# Substitutions in an antibody Fv against a Helicina cadherin domain-containing protein

The starting design is an antibody Fv that sits across the strands and neighbouring loops of its target, a cadherin domain-containing protein from Helicina (possibly a single domain of it).

Starting design: VH: DVQLQESGPSLVKPSQTLSLTCSVTGDSINEGFWSWIRKFPGNRLEYMGFVFYNGLTNYNPSLKSRISITRDTSKNQYYLDLNSVTTEDTATYYCANLQKGYWGQGTLVTVSA VL: DIVLTQSPATLSVTPGNSVSLSCRASQSVEQFLHWYQQKSHESPRLLIKYGIYRLSGIPSRFSGSGSGTDFTLSINSVETEDFGMYFCQQDLSRPVTFGGGTKLEIK

Target: MATPANIGVNNHKNVLTFDRTSSDLKDLKDRNFSFTIVDAGDGQSQAEFQIADNNGQVLRKNVSKPFPAGAIQKKSAKLTKDAYVVEVKKQSNITLDDYF

In silico complex, binder last:
Amino acid sequence: MATPANIGVNNHKNVLTFDRTSSDLKDLKDRNFSFTIVDAGDGQSQAEFQIADNNGQVLRKNVSKPFPAGAIQKKSAKLTKDAYVVEVKKQSNITLDDYF
Amino acid sequence: DVQLQESGPSLVKPSQTLSLTCSVTGDSINEGFWSWIRKFPGNRLEYMGFVFYNGLTNYNPSLKSRISITRDTSKNQYYLDLNSVTTEDTATYYCANLQKGYWGQGTLVTVSA
Amino acid sequence: DIVLTQSPATLSVTPGNSVSLSCRASQSVEQFLHWYQQKSHESPRLLIKYGIYRLSGIPSRFSGSGSGTDFTLSINSVETEDFGMYFCQQDLSRPVTFGGGTKLEIK
Repeated sequence: MATPANIGVNNHKNVLTFDRTSSDLKDLKDRNFSFTIVDAGDGQSQAEFQIADNNGQVLRKNVSKPFPAGAIQKKSAKLTKDAYVVEVKKQSNITLDDYF
Repeated sequence: DVQLQESGPSLVKPSQTLSLTCSVTGDSINEGFWSWIRKFPGNRLEYMGFVFYNGLTNYNPSLKSRISITRDTSKNQYYLDLNSVTTEDTATYYCANLQKGYWGQGTLVTVSA
Repeated sequence: DIVLTQSPATLSVTPGNSVSLSCRASQSVEQFLHWYQQKSHESPRLLIKYGIYRLSGIPSRFSGSGSGTDFTLSINSVETEDFGMYFCQQDLSRPVTFGGGTKLEIK
């Protein structure tokens, strides 16, 4: 059964970090992690995060609060030893903590 | 515009293998989760399983080892094989990507002697 | 498996009146509960994601509420094109499961 991921927010660096130190996550590869911005209606978007194992079973799942379409965009993502790190591009009036 | 279209036989005999194809246009199956879902007479929906873009699969335990979902990325198609069918497998079969909200039109498959 | 129980099984309504459809989960699905409409001879259409967020193109008379185990789909002032089946679906826990549906029919 999937559970929420531990999420770190760095507003100054425009970075979201998703903890992967648990034993069920530590051996996974970059392709097991996804961060997707999806349509939420009314000119808004949401960000959905998911970790799945090599069999496709969902291990962790989160969704953000809605934000204005275009206000937060995925710039890059990489897997580190302890976290999946997503860099975003955001409008200057956006505080990531309000949505994550 | 994205379209998913199921194709295959509408009639299958008991004990045979049900084989269906989902053809996807307007998006690539090289990303995301590509599913099969069926609707029984009486409107009960059952999620059957998915193939992930890298070939990994997850199947509903209710189907045990009878199910296989595969893909051919060069044709942008994915497939359902359901072995040893019985009349209880009579249903409308849909291909779908639930995260993106894509559904095929559905194809009725009747299992009958 | 997470069981989704929808009630009522059938709901008869005169156009213009409002209705509420219930979906109860056997264990918390958090916000990962989604609502579909399926009319006769059509594919399911996604109405509401994450319990409360109406998709683009869905009329404003549809709204969703709830989280955890208790969810409601509300239709304000039902129109004739709204009759059909309504399903809830969860994707927090595998396997993905659907509710048994509520049939919305003309009174």

Every structure and binding outcome here is computed, not measured. Residues are numbered sequentially along each chain, not by an antibody scheme.

Heavy-chain Gln99 and light-chain Tyr50 hydrogen-bond to target Glu48. Light-chain Asp91 forms a salt bridge with target Lys61, and light-chain Phe32 lies against target Lys61, Asn62 and Val63. The heavy chain's CDR-H2 loop meets target Arg31, Asn54 and Gly56. Each round alters the template, the best design so far.

## Round 1: light-chain R54T

Flagging R54T: the prediction is probably looser binding than the template's. Arg54, in CDR-L2, only grazes target Ala40, Gly41 and Asp42, and the variant cannot be placed reliably. Losing a positive charge near Asp42 may matter. Arg54 stays.

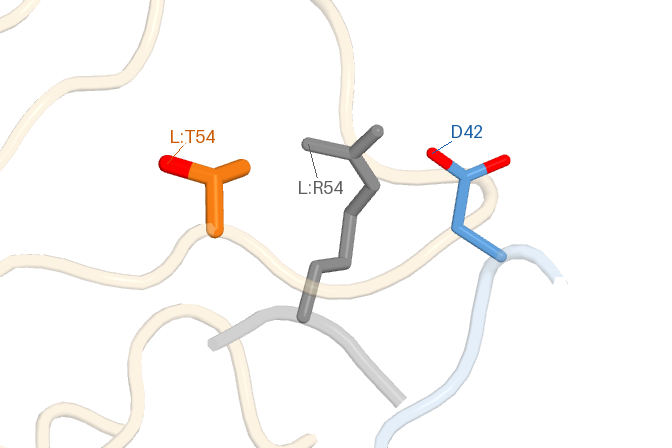
Light-chain R54T near target Asp42, with the old side chain gray, the new one orange and the target blue. Dashes in these pictures mark polar contacts in a single prediction; some don't hold up in repeat predictions, and the text doesn't count them.

## Round 2: light-chain R94Y

For the R94Y variant, predicted binding strength grows sharply. Arg94, in CDR-L3, hydrogen-bonds to the target Gly56 backbone and rests against Gly56 and Val58. Tyr94 keeps only the Val58 packing. An aromatic ring may suit that nonpolar side chain better than a flexible, charged arginine does. R94Y enters the template.

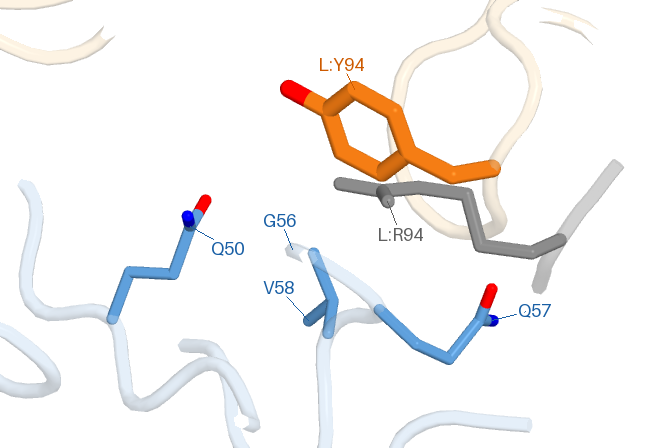
Light-chain R94Y with target Gln50, Gly56, Gln57 and Val58.

## Round 3: heavy-chain F52N

With F52N, binding to the target rises, per the model. Phe52, in CDR-H2, lies against target Ser34, whereas the smaller, polar Asn52 just brushes Arg31. Heavy-chain Gln99 gains packing against target Thr36, while heavy-chain Asn54 loses its hydrogen bond to the Arg31 backbone. Removing the ring perhaps lets the loops settle better. F52N is kept.

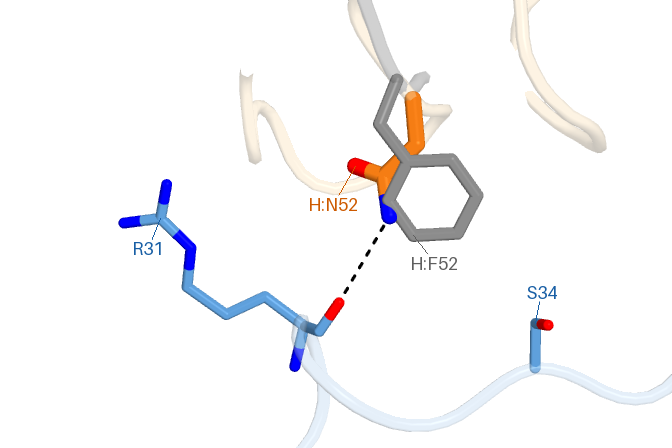
Heavy-chain F52N with target Arg31 and Ser34.

## Round 4: heavy-chain T57I and K100F

Flagging T57I with K100F: probably tighter than the template, as modelled. Position 57 stays at the fringe of the target's Asn54–Gly56 loop. In CDR-H3, Lys100 hardly reaches target Thr36 and Val38, but Phe100 packs against both. Heavy-chain Asn58 and Gln99 lose packing against target Gly56 and Glu48, respectively. Covering nonpolar strand surface is a plausible reason for the gain, though neither substitution is tested alone. Both are carried forward.

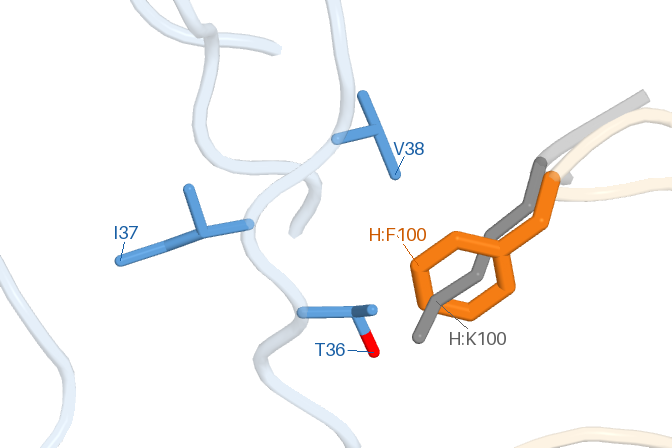
Heavy-chain K100F with target Thr36, Ile37 and Val38.

## Round 5: light-chain F32K and D91S

For the F32K and D91S variant, computed binding strength shrinks drastically. No dependable pose emerges. In the template, Phe32 covers target Lys61 through Val63 and Asp91 pairs with Lys61. Removing both the ring and the acid while adding a lysine probably leaves Lys61 in unfavorable surroundings. The template stands.

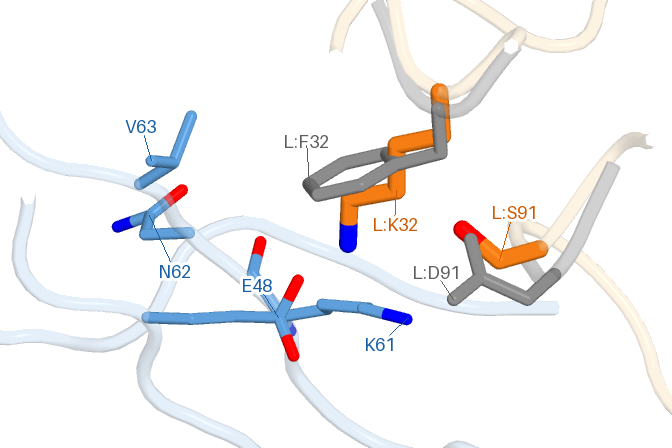
Light-chain F32K and D91S laid onto the earlier pose, with target Glu48, Lys61, Asn62 and Val63.

## Round 6: light-chain Y53N

With Y53N, binding drops, per the model. Tyr53, in CDR-L2, leans on target Gln46 and Pro66. Asn53 trades that packing for a hydrogen bond to Gln46, and heavy-chain Tyr53 gains one to the target Phe33 backbone. These bonds apparently fail to repay the lost nonpolar contact. Tyrosine stays.

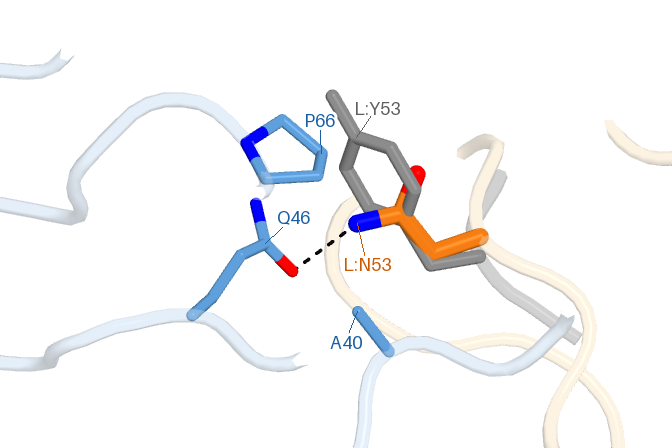
Light-chain Y53N with target Ala40, Gln46 and Pro66.

## Round 7: light-chain Y94R

Flagging the reversion Y94R: probably looser than the template, by prediction. Tyr94 now has a backbone hydrogen bond to target Gln57 besides its Val58 packing. Arg94 bonds to target Gln50 and the Gly56 backbone and lies against Gln57 and Val58, while CDR-H2 gains contacts with target Asp30 and Gly56. These contacts do not explain the decline, but its direction agrees with round 2. Tyr94 stays.

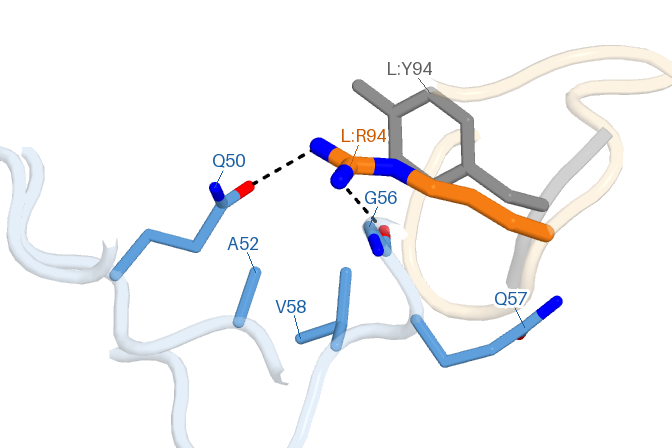
Light-chain Y94R with target Gln50, Ala52, Gly56, Gln57 and Val58.

## Round 8: light-chain Y50G and Y94D

For the Y50G and Y94D variant, predicted binding strength shrinks severely. Its placement is uncertain. Glycine removes the side chain that bonds to target Glu48 and covers Gln46 and Val63, while aspartate would put a charge beside target Val58. Either could be costly, and neither is kept.

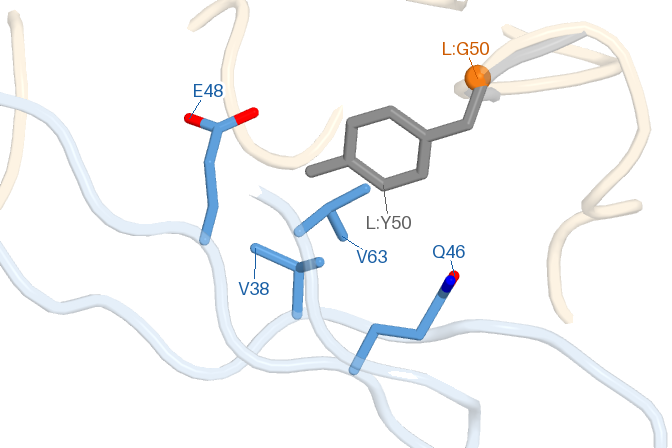
Light-chain Y50G laid onto the earlier pose, with target Val38, Gln46, Glu48 and Val63.

## Round 9: light-chain Q31E

With Q31E, modelled binding drops. Both side chains at this CDR-L1 position rest against target Val63. Their shapes are similar, so the likely cost is drawing a charge partly out of water against a nonpolar residue. Gln31 stays.

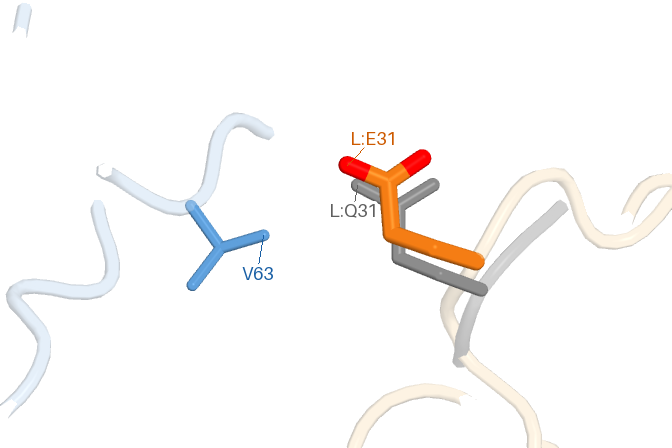
Light-chain Q31E with target Val63.

## Round 10: heavy-chain Q99K and light-chain S56R

Flagging Q99K with S56R: probably looser than the template, as computed. Gln99 hydrogen-bonds to target Thr36 and Glu48 and lies against Thr36 and Val38. Lys99 instead forms a salt bridge with Glu48 and bonds to target Gln50, but approaches the like-charged Lys61. Arg56 loses Ser56's hydrogen bonds to target Asp39, and heavy-chain Asn52 loses the bond it makes to the target Arg31 backbone in the template. Repulsion and lost bonds may outweigh the salt bridge. Neither substitution is kept.

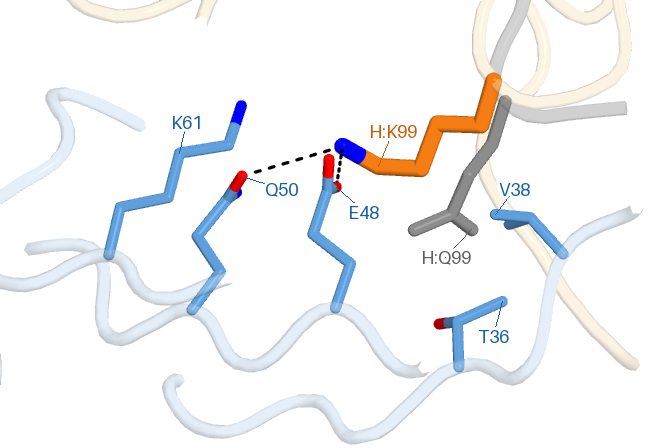
Heavy-chain Q99K with target Thr36, Val38, Glu48, Gln50 and Lys61.

## Round 11: heavy-chain N54Y

For the N54Y variant, predicted binding strength persists. Both residues sit against target Arg31. Heavy-chain Phe33 gains packing against target Gln50, while heavy-chain Gln99 loses its bond to Thr36, changes that may cancel. Asn54 stays.

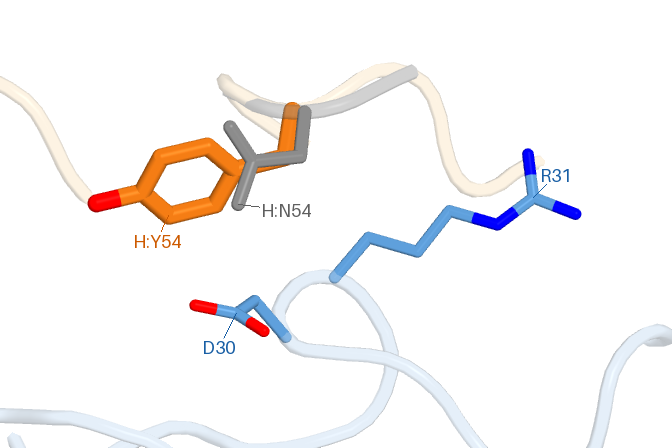
Heavy-chain N54Y with target Asp30 and Arg31.

## Round 12: heavy-chain I57L

With I57L, binding holds steady, per the model. Both isomers merely skim target Asn54, Asn55 and Gly56, so their branching probably matters little. Ile57 stays.

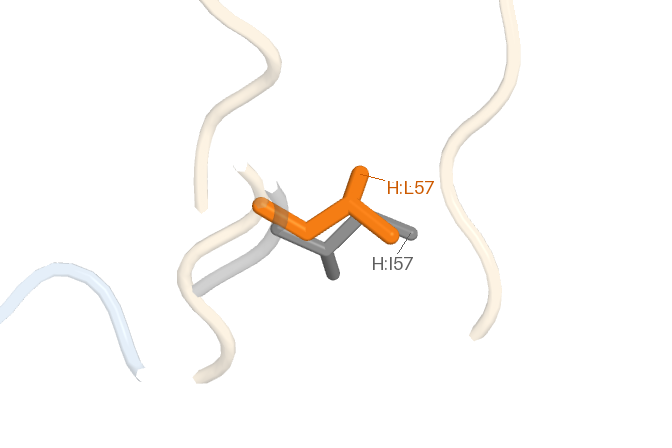
Heavy-chain I57L, with no target residue close enough to draw.

## Round 13: light-chain L55K

Flagging L55K: probably indistinguishable from the template in predicted binding. Leu55, in CDR-L2, scarcely meets target Asp39 and Gly41, whereas Lys55 forms a salt bridge with Asp39. The attraction may only offset the cost of shedding water. Leu55 stays.

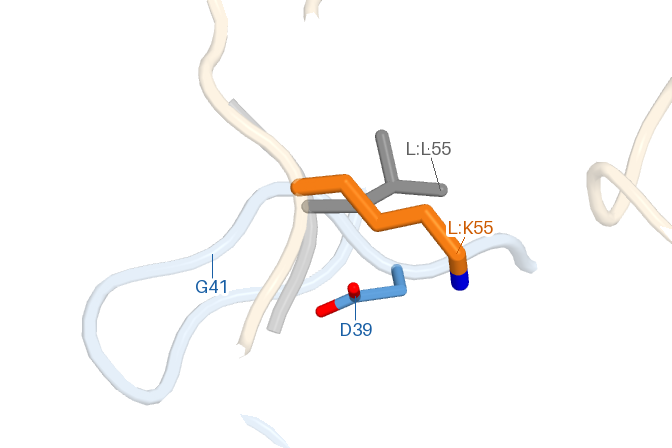
Light-chain L55K with target Asp39 and Gly41.

## Round 14: heavy-chain E31Q and light-chain Y50W

For the E31Q and Y50W variant, computed binding strength shrinks. Gln31, in CDR-H1, loses Glu31's salt bridge with target Lys74. Trp50 still hydrogen-bonds to target Glu48 and covers Gln46 and Val63, but packs against Val38 in place of Glu48. Heavy-chain Gln99 also loses its bond to target Thr36. The lost charge pair, the bulkier ring or both could be responsible. The template stands.

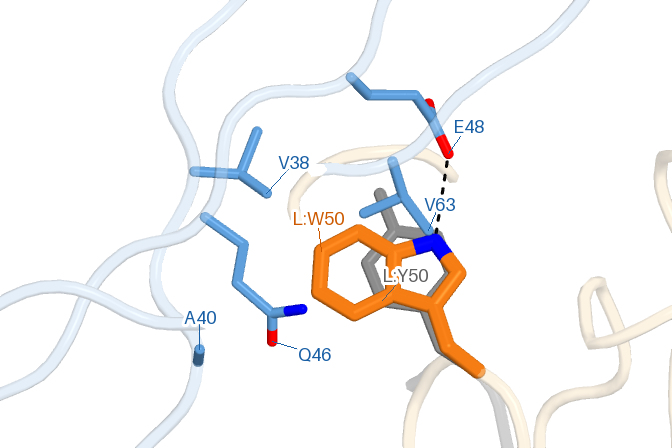
Light-chain Y50W with target Val38, Ala40, Gln46, Glu48 and Val63.

## Round 15: light-chain D91G and S93Q

With D91G and S93Q, binding drops steeply, per the model. Gly91 keeps the backbone hydrogen bond to target Lys61 but loses the salt bridge. Position 93 stays marginal, shifting from target Gln57 to Met1. Heavy-chain bonds to target Arg31 and Thr36 disappear, as does light-chain Tyr50's packing against Glu48. Together with round 5, this suggests that Asp91's charge is valuable despite nearby Glu48, although neither round isolates it. Both substitutions are discarded.

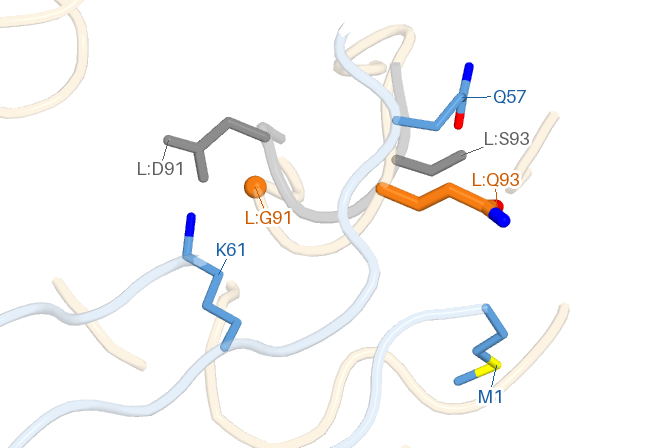
Light-chain D91G and S93Q with target Met1, Gln57 and Lys61.

## Round 16: light-chain Y53I

Flagging Y53I: modelled binding is probably on a par with the template's. Ile53 keeps the packing against target Gln46 and exchanges Pro66 for Ala40. Given asparagine's result, this position seems to need nonpolar bulk, aromatic or not. Tyr53 stays.

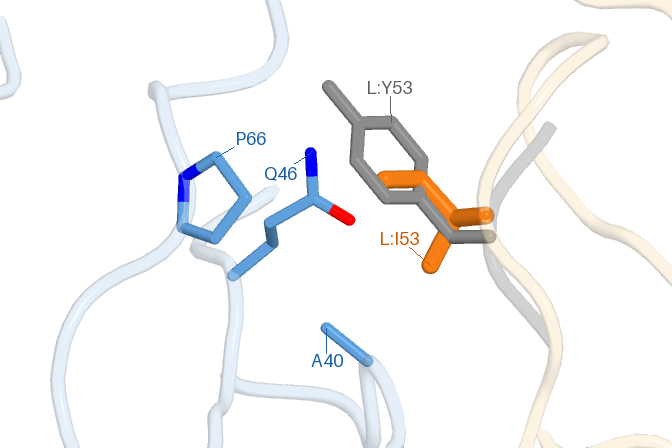
Light-chain Y53I with target Ala40, Gln46 and Pro66.

## Round 17: light-chain Y50F

For the Y50F variant, predicted binding strength shrinks greatly. Phe50 still covers target Gln46, Glu48 and Val63 and adds Val38, but cannot hydrogen-bond to Glu48. Only the hydroxyl is removed, so the likely cost is a covered carboxylate deprived of a donor. Tyr50 stays.

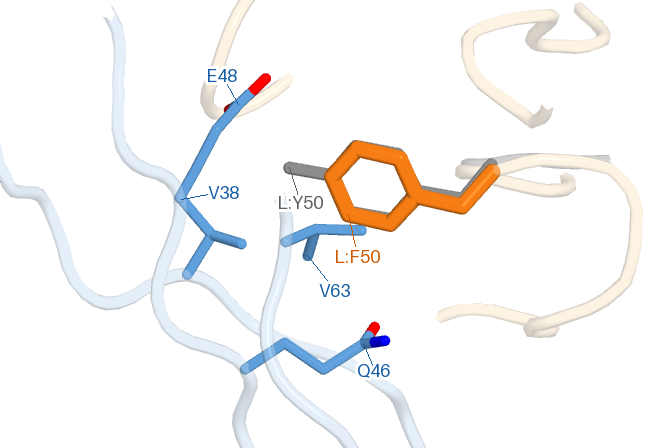
Light-chain Y50F with target Val38, Gln46, Glu48 and Val63.

## The final design

The best design carries light-chain R94Y and heavy-chain F52N, T57I and K100F. It is predicted to bind far better than the start, with a confidently modelled interface.

Final design: VH: DVQLQESGPSLVKPSQTLSLTCSVTGDSINEGFWSWIRKFPGNRLEYMGFVNYNGLINYNPSLKSRISITRDTSKNQYYLDLNSVTTEDTATYYCANLQFGYWGQGTLVTVSA VL: DIVLTQSPATLSVTPGNSVSLSCRASQSVEQFLHWYQQKSHESPRLLIKYGIYRLSGIPSRFSGSGSGTDFTLSINSVETEDFGMYFCQQDLSYPVTFGGGTKLEIK

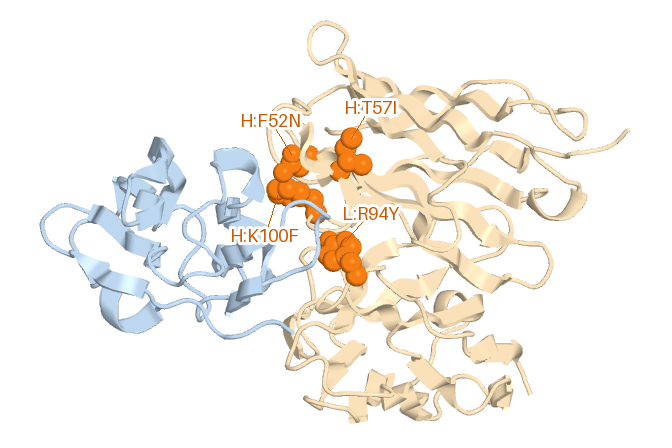
The whole final complex, with the target pale blue, the binder pale orange and the side chains that differ from the start as orange spheres.

## What this target wants

On the light chain, the predictions favor Tyr50, which donates a hydrogen bond to target Glu48, and Tyr94 against target Val58. They also favor nonpolar bulk at 53, neutral Gln31 beside target Val63, and Arg54, which pairs with target Asp42 in the final model. Paired substitutions suggest keeping acidic Asp91 and aromatic Phe32 around target Lys61.

On the heavy chain, they favor small, polar Asn52 by target Arg31. With less certainty, because these positions change only in pairs, they favor Phe100 over target Thr36 and Val38, Gln99 bonding to Thr36 and Glu48, and Glu31 opposite Lys74.

Heavy-chain 54 and 57 and light-chain 55 tolerate the single substitutions tried. The predictions argue against removing the donor to target Glu48, placing positive charge near Lys61, setting charged side chains against Val58 or Val63, and assuming that an added hydrogen bond or salt bridge improves a design.